The target is a DUF2442 domain-containing protein from Phycisphaerae.

Target sequence: MKSSKRGQNTSDLEVTNISQHGFWLWLNGTEYFLPFARFPWFKDATIAEITDVELLHGHHLHWPRLDVDLSAEMLQDPTKYPLVSK

Starting nanobody, numbered sequentially along the chain: QVQLQESGGGSVQAGGSLRLSCVASGSGLRIDVMDWYRQAPGKQRELVAGITRDGTTIYGDFVKGRFTISRDNAKNTVYLQMDSLKPEDTAVYYCAAITKSSSGQPYQYWGHGTQVTVSS

A model of the two together, with the target as the first chain:
Amino acid sequence: MKSSKRGQNTSDLEVTNISQHGFWLWLNGTEYFLPFARFPWFKDATIAEITDVELLHGHHLHWPRLDVDLSAEMLQDPTKYPLVSK
Amino acid sequence: QVQLQESGGGSVQAGGSLRLSCVASGSGLRIDVMDWYRQAPGKQRELVAGITRDGTTIYGDFVKGRFTISRDNAKNTVYLQMDSLKPEDTAVYYCAAITKSSSGQPYQYWGHGTQVTVSS
């Protein structure tokens, strides 16, 4: 409905927990789980690599050290990826 | 450019078994995740099972141990063994393949679907 900004930038984006099955990401007041079964590019990442994440334009997550780019929409439904026609 | 071809669908009585197969083809194939989805009429498409290249699996809650996903990386093929089938498993089953582009974004490719019909 309404996006609430508390004047924050990168402080509203943080990897908060890492387990053998995936990791948790805090984004703008909500915590999301990213299972390695759905996002396998993170499974063998170092802590430094996985925690090095940027939010671009309010909706795009970028991990520069892993070269992984996810839309914020994917966080709500990790079975949903951008479609490729054909 | 990934193309997916499903096979193995059909009709079976409740309690029966089916095995679905899906082969992926295309140049430079390195497929990170292969999935099965299903969609019954009037319902949203839902994940049945997924499997990574190293064999990590995930299943939808409704599967309850009745289905088993497996893959053969050398053949770029994913399988879904479906046991103890119920009428509510009736749906079109879709194969999907997930790969990461050179820009780092994951893309999902879809097959055409195969019909599974379970009669009581």

Every structure and binding effect here is a computer prediction, not a measurement.

How does a nanobody carrying D32→F and G50→Y compare with the starting design, our first incumbent?

Result: the incumbent is predicted to bind far more strongly. Its D32, in CDR1, hydrogen-bonds to target W41 and rests against it, while G50, in CDR2, only grazes target R38. The variant has no reliable pose. Losing the hydrogen bond or crowding position 50 could be responsible, but this step cannot separate them.

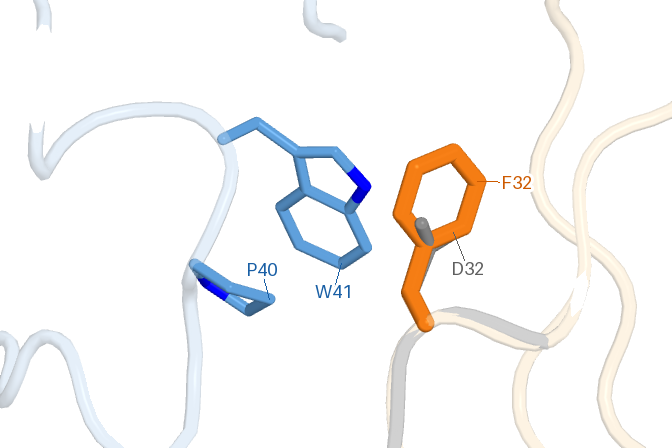
D32→F overlaid on the earlier pose near target P40 and W41, with the old side chain gray, the new one orange and target residues blue. In every panel, a dashed line is a polar contact in that particular model; a bond that most other predictions lack is treated as absent in the text.

Does Y109→K make a tighter or a looser binder?

Result: much looser in the model. The incumbent's Y109, in CDR3, lies against target V84, and with lysine there the complex cannot be placed with confidence. A charged, flexible side chain is probably a poor stand-in for a ring beside valine.

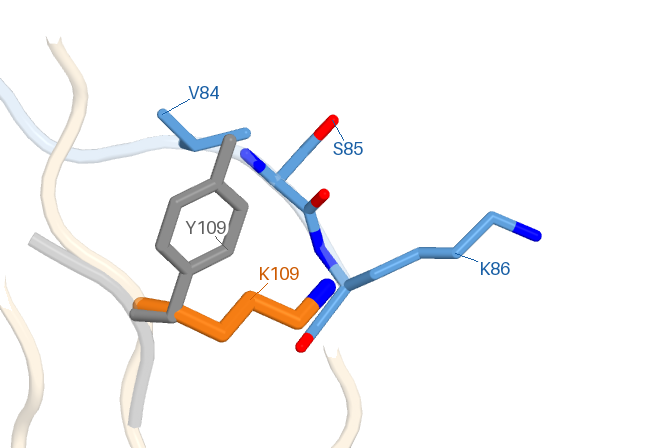
Y109→K overlaid on the earlier pose, with target V84, S85 and K86.

What's the verdict on T56→K with Q108→M?

Result: very unfavourable, with far weaker predicted binding. In CDR2, T56 touches target A37 and hydrogen-bonds to target K43. In CDR3, Q108 leans on target Y81 and shares a backbone hydrogen bond with target P82. No dependable pose emerges for the variant. The new lysine might repel target K43, though either substitution could be at fault.

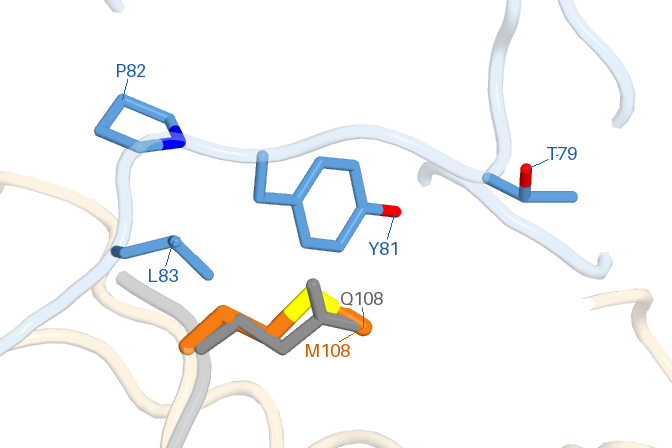
Q108→M overlaid on the earlier pose, with target T79, Y81, P82 and L83.

Which binds more strongly, the T52→S variant or the incumbent?

Result: the model favors the incumbent. T52, in CDR2, nestles against target A37 and P40, which serine hardly reaches. The nanobody also loses Q108's backbone bond to target P82 and Y109's contact with target V84. Threonine's extra methyl group seems to help seat it.

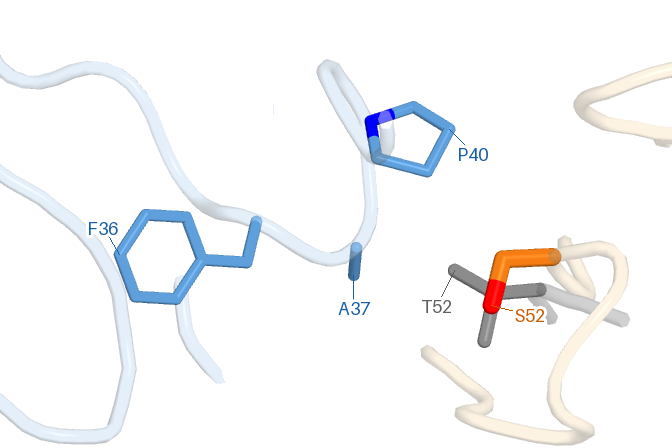
T52→S beside target F36, A37 and P40.

Is the P106→V variant tighter or looser than the incumbent?

Result: predicted to be tighter, so it becomes the incumbent. In CDR3, P106 sits against target W41, L70, M74 and Y81. Valine keeps the first three, trades Y81 for D69, and forms a backbone hydrogen bond with target D69. Unlike proline, valine has a backbone NH to donate while remaining hydrophobic, which may explain the gain.

The pose also shifts. Nanobody V33 and I98 now meet target R38, and Q105 bonds to the target's D69 backbone. Meanwhile, nanobody Y37 and L47 let go of target T79, and I58 leaves target R38.

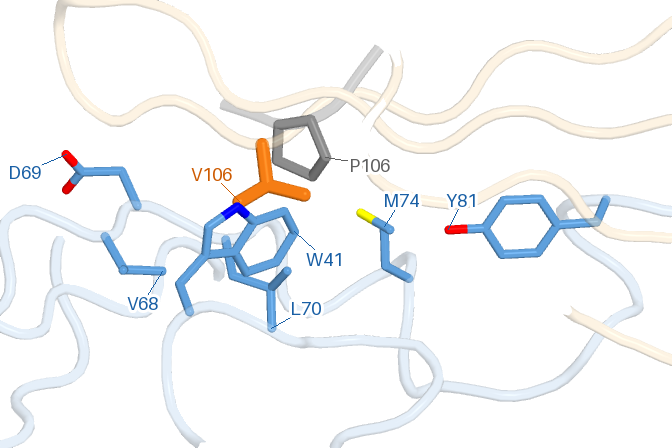
P106→V among target W41, V68, D69, L70, M74 and Y81.

What happens with D32→L and G104→R together?

Result: predicted binding falls sharply. In the incumbent, D32 hydrogen-bonds to target W41, and G104, in CDR3, pairs backbone to backbone with target D69. The variant's pose is too uncertain to read. Leucine's side chain cannot hydrogen-bond and arginine may crowd the loop, but neither is tested alone.

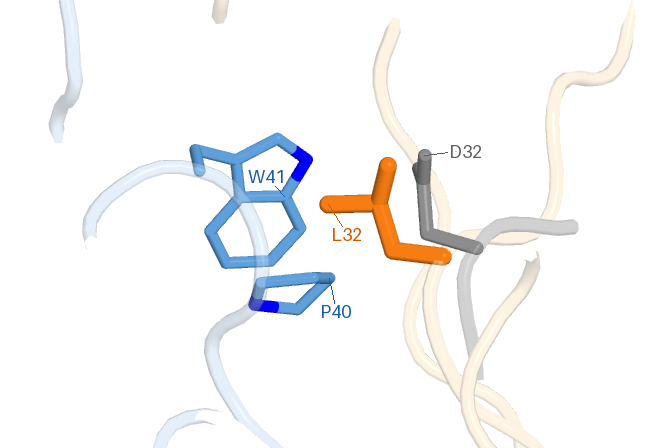
D32→L overlaid on the earlier pose, with target P40 and W41.

How does K100→G rank against the incumbent?

Result: the incumbent is expected to bind far more strongly. K100, in CDR3, lies along target W41 and V68 and hydrogen-bonds to the target's D67 backbone. Glycine yields no trustworthy pose. Lysine probably does two jobs here, covering hydrophobic surface with its carbon chain and anchoring the loop with its amine.

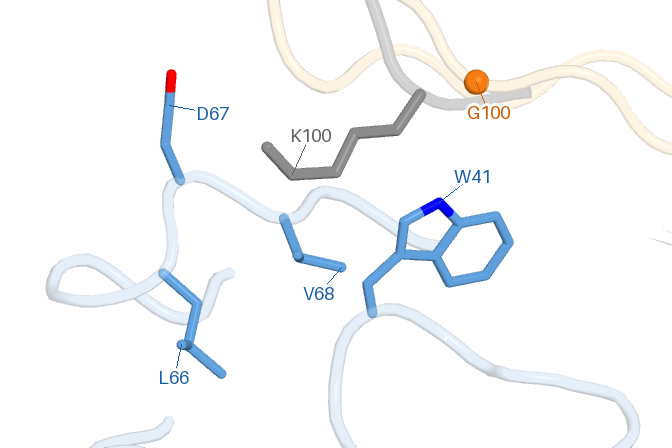
K100→G beside target W41, L66, D67 and V68.

Does T99→S tighten or loosen binding?

Result: neither; predicted affinity is about the same, and T99 stays. This CDR3 threonine only brushes target W41, and serine makes no lasting contact, so there is apparently little to lose.

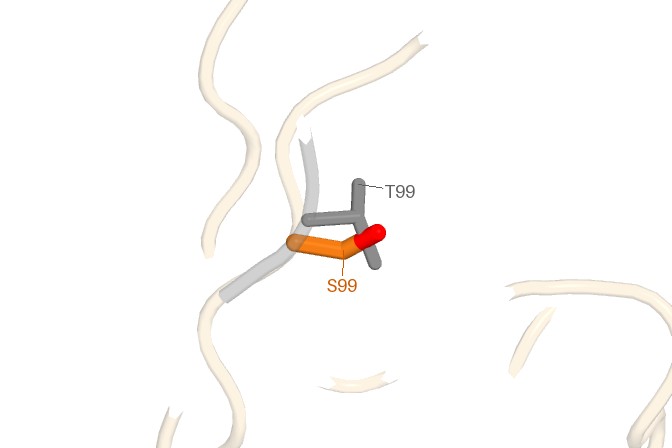
T99→S, with no target residue near enough to draw.

What's the verdict on G104→S?

Result: unfavourable, with weaker computed binding. Serine preserves glycine's backbone bond to target D69, and even touches target D67 and bonds to its backbone. Elsewhere, nanobody Q108 loses a hydrogen bond it had been making to target R38. The added contacts do not pay off, perhaps because the loop needs glycine's backbone freedom.

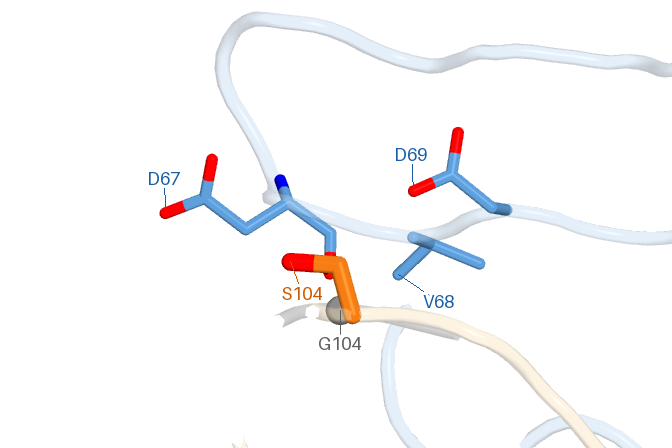
G104→S beside target D67, V68 and D69.

Which binds more strongly, D35→E or the incumbent?

Result: the variant appears stronger in the model and takes over as incumbent. Both acids at this CDR1 position form a salt bridge with target R38. Glutamate's extra carbon may allow better geometry, though the contacts alone do not explain the gain. Nanobody Q108 loses its bond to R38 here too, so that bond looks dispensable.

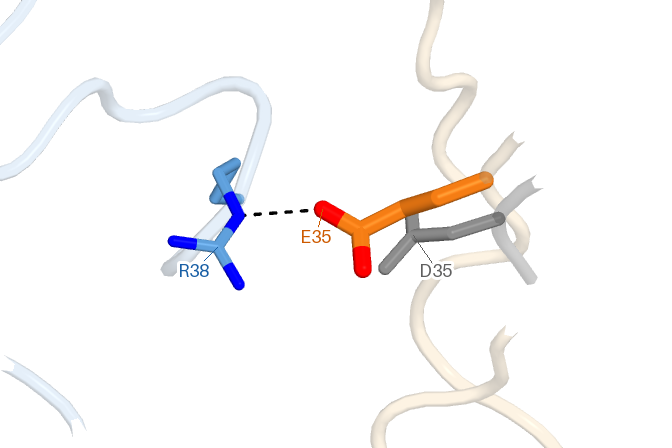
D35→E beside target R38.

Is the Q105→S variant a tighter or a looser binder?

Result: neither; it roughly matches the incumbent in predicted affinity, and Q105 stays. This CDR3 glutamine rests on target D69 and bonds to its backbone, while serine scarcely touches it. Those side-chain contacts seem to contribute little.

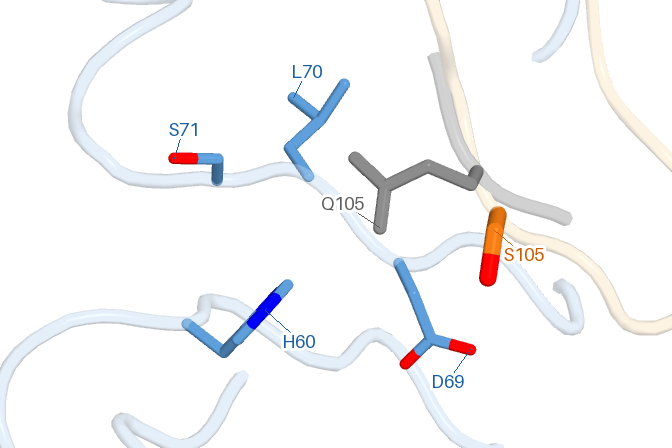
Q105→S near target H60, D69, L70 and S71.

How do D32→K and T99→H fare as a pair?

Result: unfavourably, with binding predicted to weaken. Lysine touches target P40 and W41 but lacks aspartate's hydrogen bond to W41. Histidine, like threonine, just skims W41. The lost bond is a plausible cause, although D32 is never changed on its own.

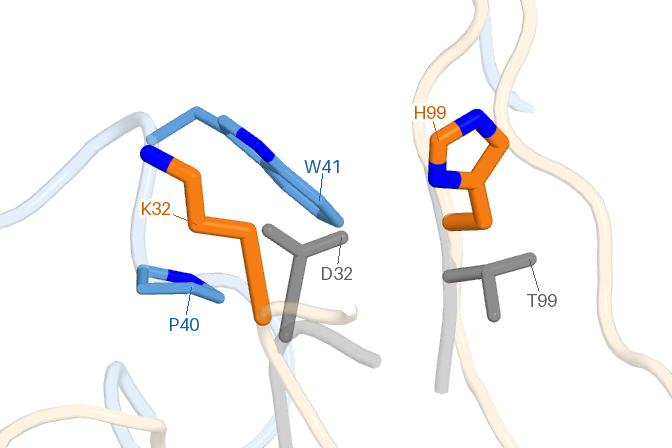
D32→K and T99→H with target P40 and W41.

Where does V33→Y with S103→Y stand against the incumbent?

Result: the incumbent is computed to bind more strongly. In CDR1, V33 contacts target R38 and P40, whereas tyrosine contacts A37 and R38. In CDR3, position 103 stays at the fringe of target D67 and D69 either way. Nanobody Y37 loses its bond to target R38, T52 loses target P40, and T56 loses target A37. The ring at 33 may displace its neighbours, but the substitutions are not separated.

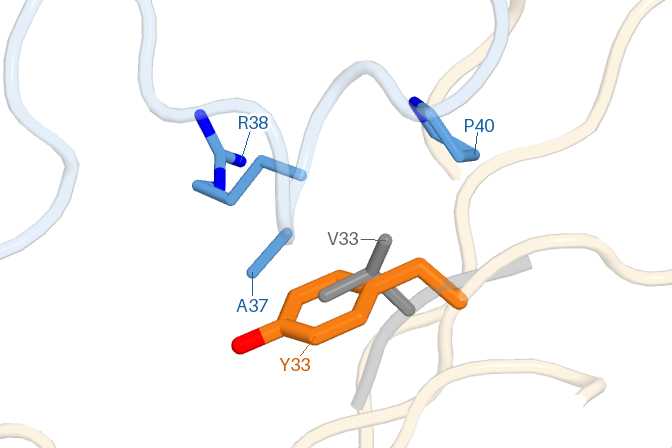
V33→Y beside target A37, R38 and P40.

Do T52→I and Q108→D give tighter or looser binding?

Result: far looser, by prediction. Isoleucine keeps threonine's contacts with target A37 and P40. Q108 by now rests on target M74, and aspartate retains that while adding a salt bridge to target R38 and a hydrogen bond to target Y81. However, nanobody T56 comes off target A37, and I58 off target P35. Isoleucine might dislodge CDR2, or aspartate might compete with nanobody E35 for R38; the contacts do not settle it.

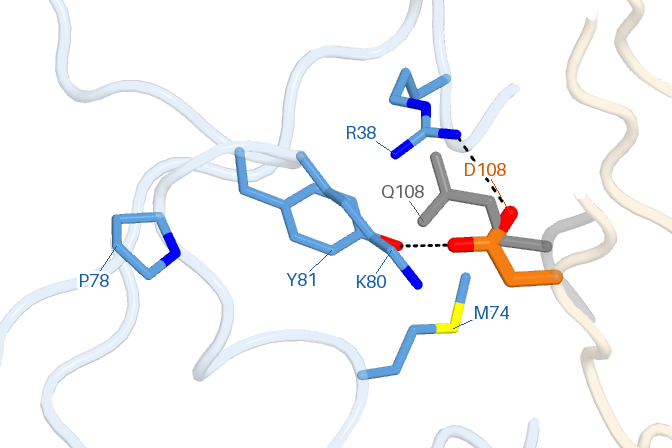
Q108→D among target R38, M74, P78, K80 and Y81.

What's the verdict on G104→T?

Result: unfavourable, with lower predicted affinity. Threonine keeps the backbone pairing with target D69, adds another hydrogen bond to it, and touches target D67. As with serine, more contact brings no benefit, suggesting that this position works best without a side chain.

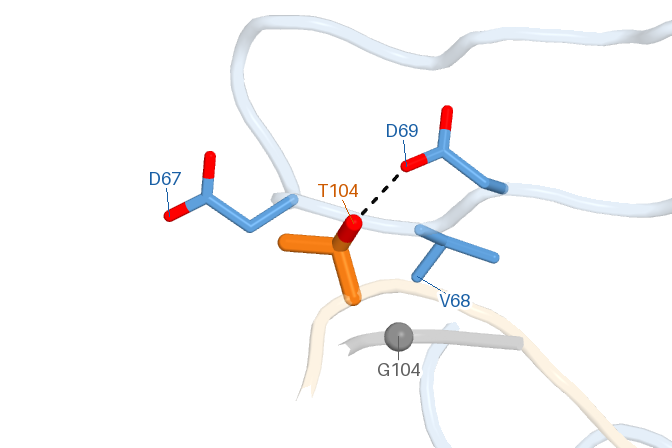
G104→T beside target D67, V68 and D69.

Which binds more strongly, the incumbent or T57→W with Y59→L?

Result: the variant is predicted to be stronger and becomes the incumbent. In CDR2, T57 only grazed target A37, and Y59 had no consistent contact. Now W57 lies across target L83, V84 and S85, with its backbone hydrogen-bonded to S85, while L59 pairs its backbone with target L83. Nanobody V106 also picks up contact with target D69 again. CDR2 seems to gain a strand-like pairing backed by a broad hydrophobic ring, though the credit belongs to the two substitutions jointly.

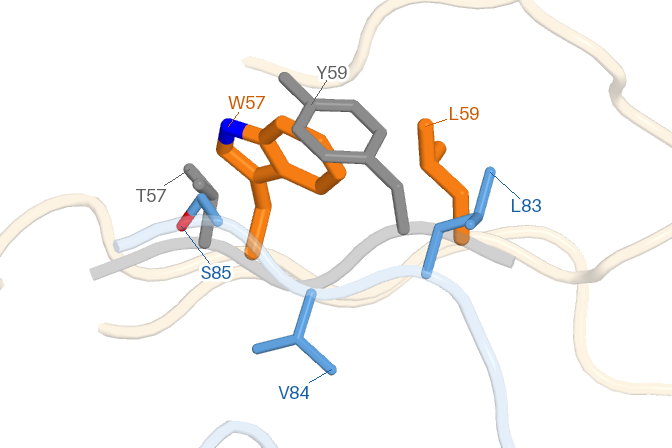
T57→W and Y59→L alongside target L83, V84 and S85.

Does S102→D make the nanobody tighter or looser?

Result: neither; modelled binding is essentially unchanged, and S102 stays. Serine and aspartate at this CDR3 position both make only glancing contact with target D67, probably too little for the added charge to matter.

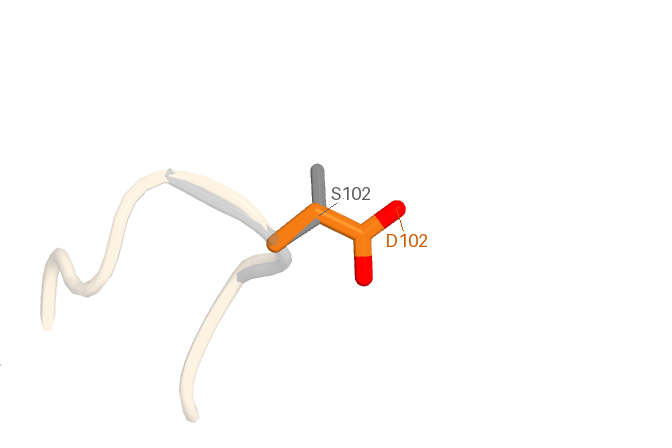
S102→D, with no target residue near enough to draw.

The best design carries P106→V, D35→E, T57→W and Y59→L. It has a confidently modelled interface and is predicted to bind far better than the starting nanobody.

Final sequence: QVQLQESGGGSVQAGGSLRLSCVASGSGLRIDVMEWYRQAPGKQRELVAGITRDGTWILGDFVKGRFTISRDNAKNTVYLQMDSLKPEDTAVYYCAAITKSSSGQVYQYWGHGTQVTVSS

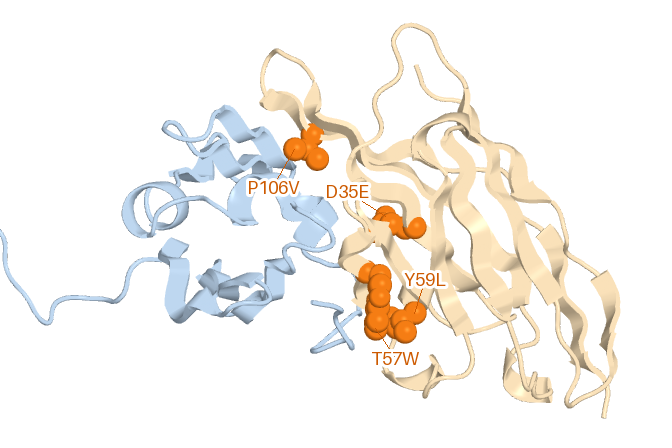
The final complex, with the target pale blue, the nanobody pale orange and side chains that differ from the start shown as orange spheres.

What does this target want from a binder? Around target W41 and residues 67–74, the predictions favor a long lysine at nanobody position 100, glycine at 104, and a compact hydrophobic residue with a free backbone NH at 106. At target R38 they favor glutamate at 35, with Y37 supplying a hydrogen bond. Against target A37 and P40 they favor threonine at 52 and, less certainly, valine at 33. Keeping D32's bond to target W41 also looks prudent. Along target L83–S85, they favor W57 and L59 together, with backbone pairing.

The predictions argue against stripping the side chain from 100, shrinking 52, giving 104 a side chain or, at least in the starting pose, putting lysine at 109. Modest changes at 99, 102 and 105 make little difference. Extra contacts alone are no guide, since several variants gain hydrogen bonds and still lose predicted affinity.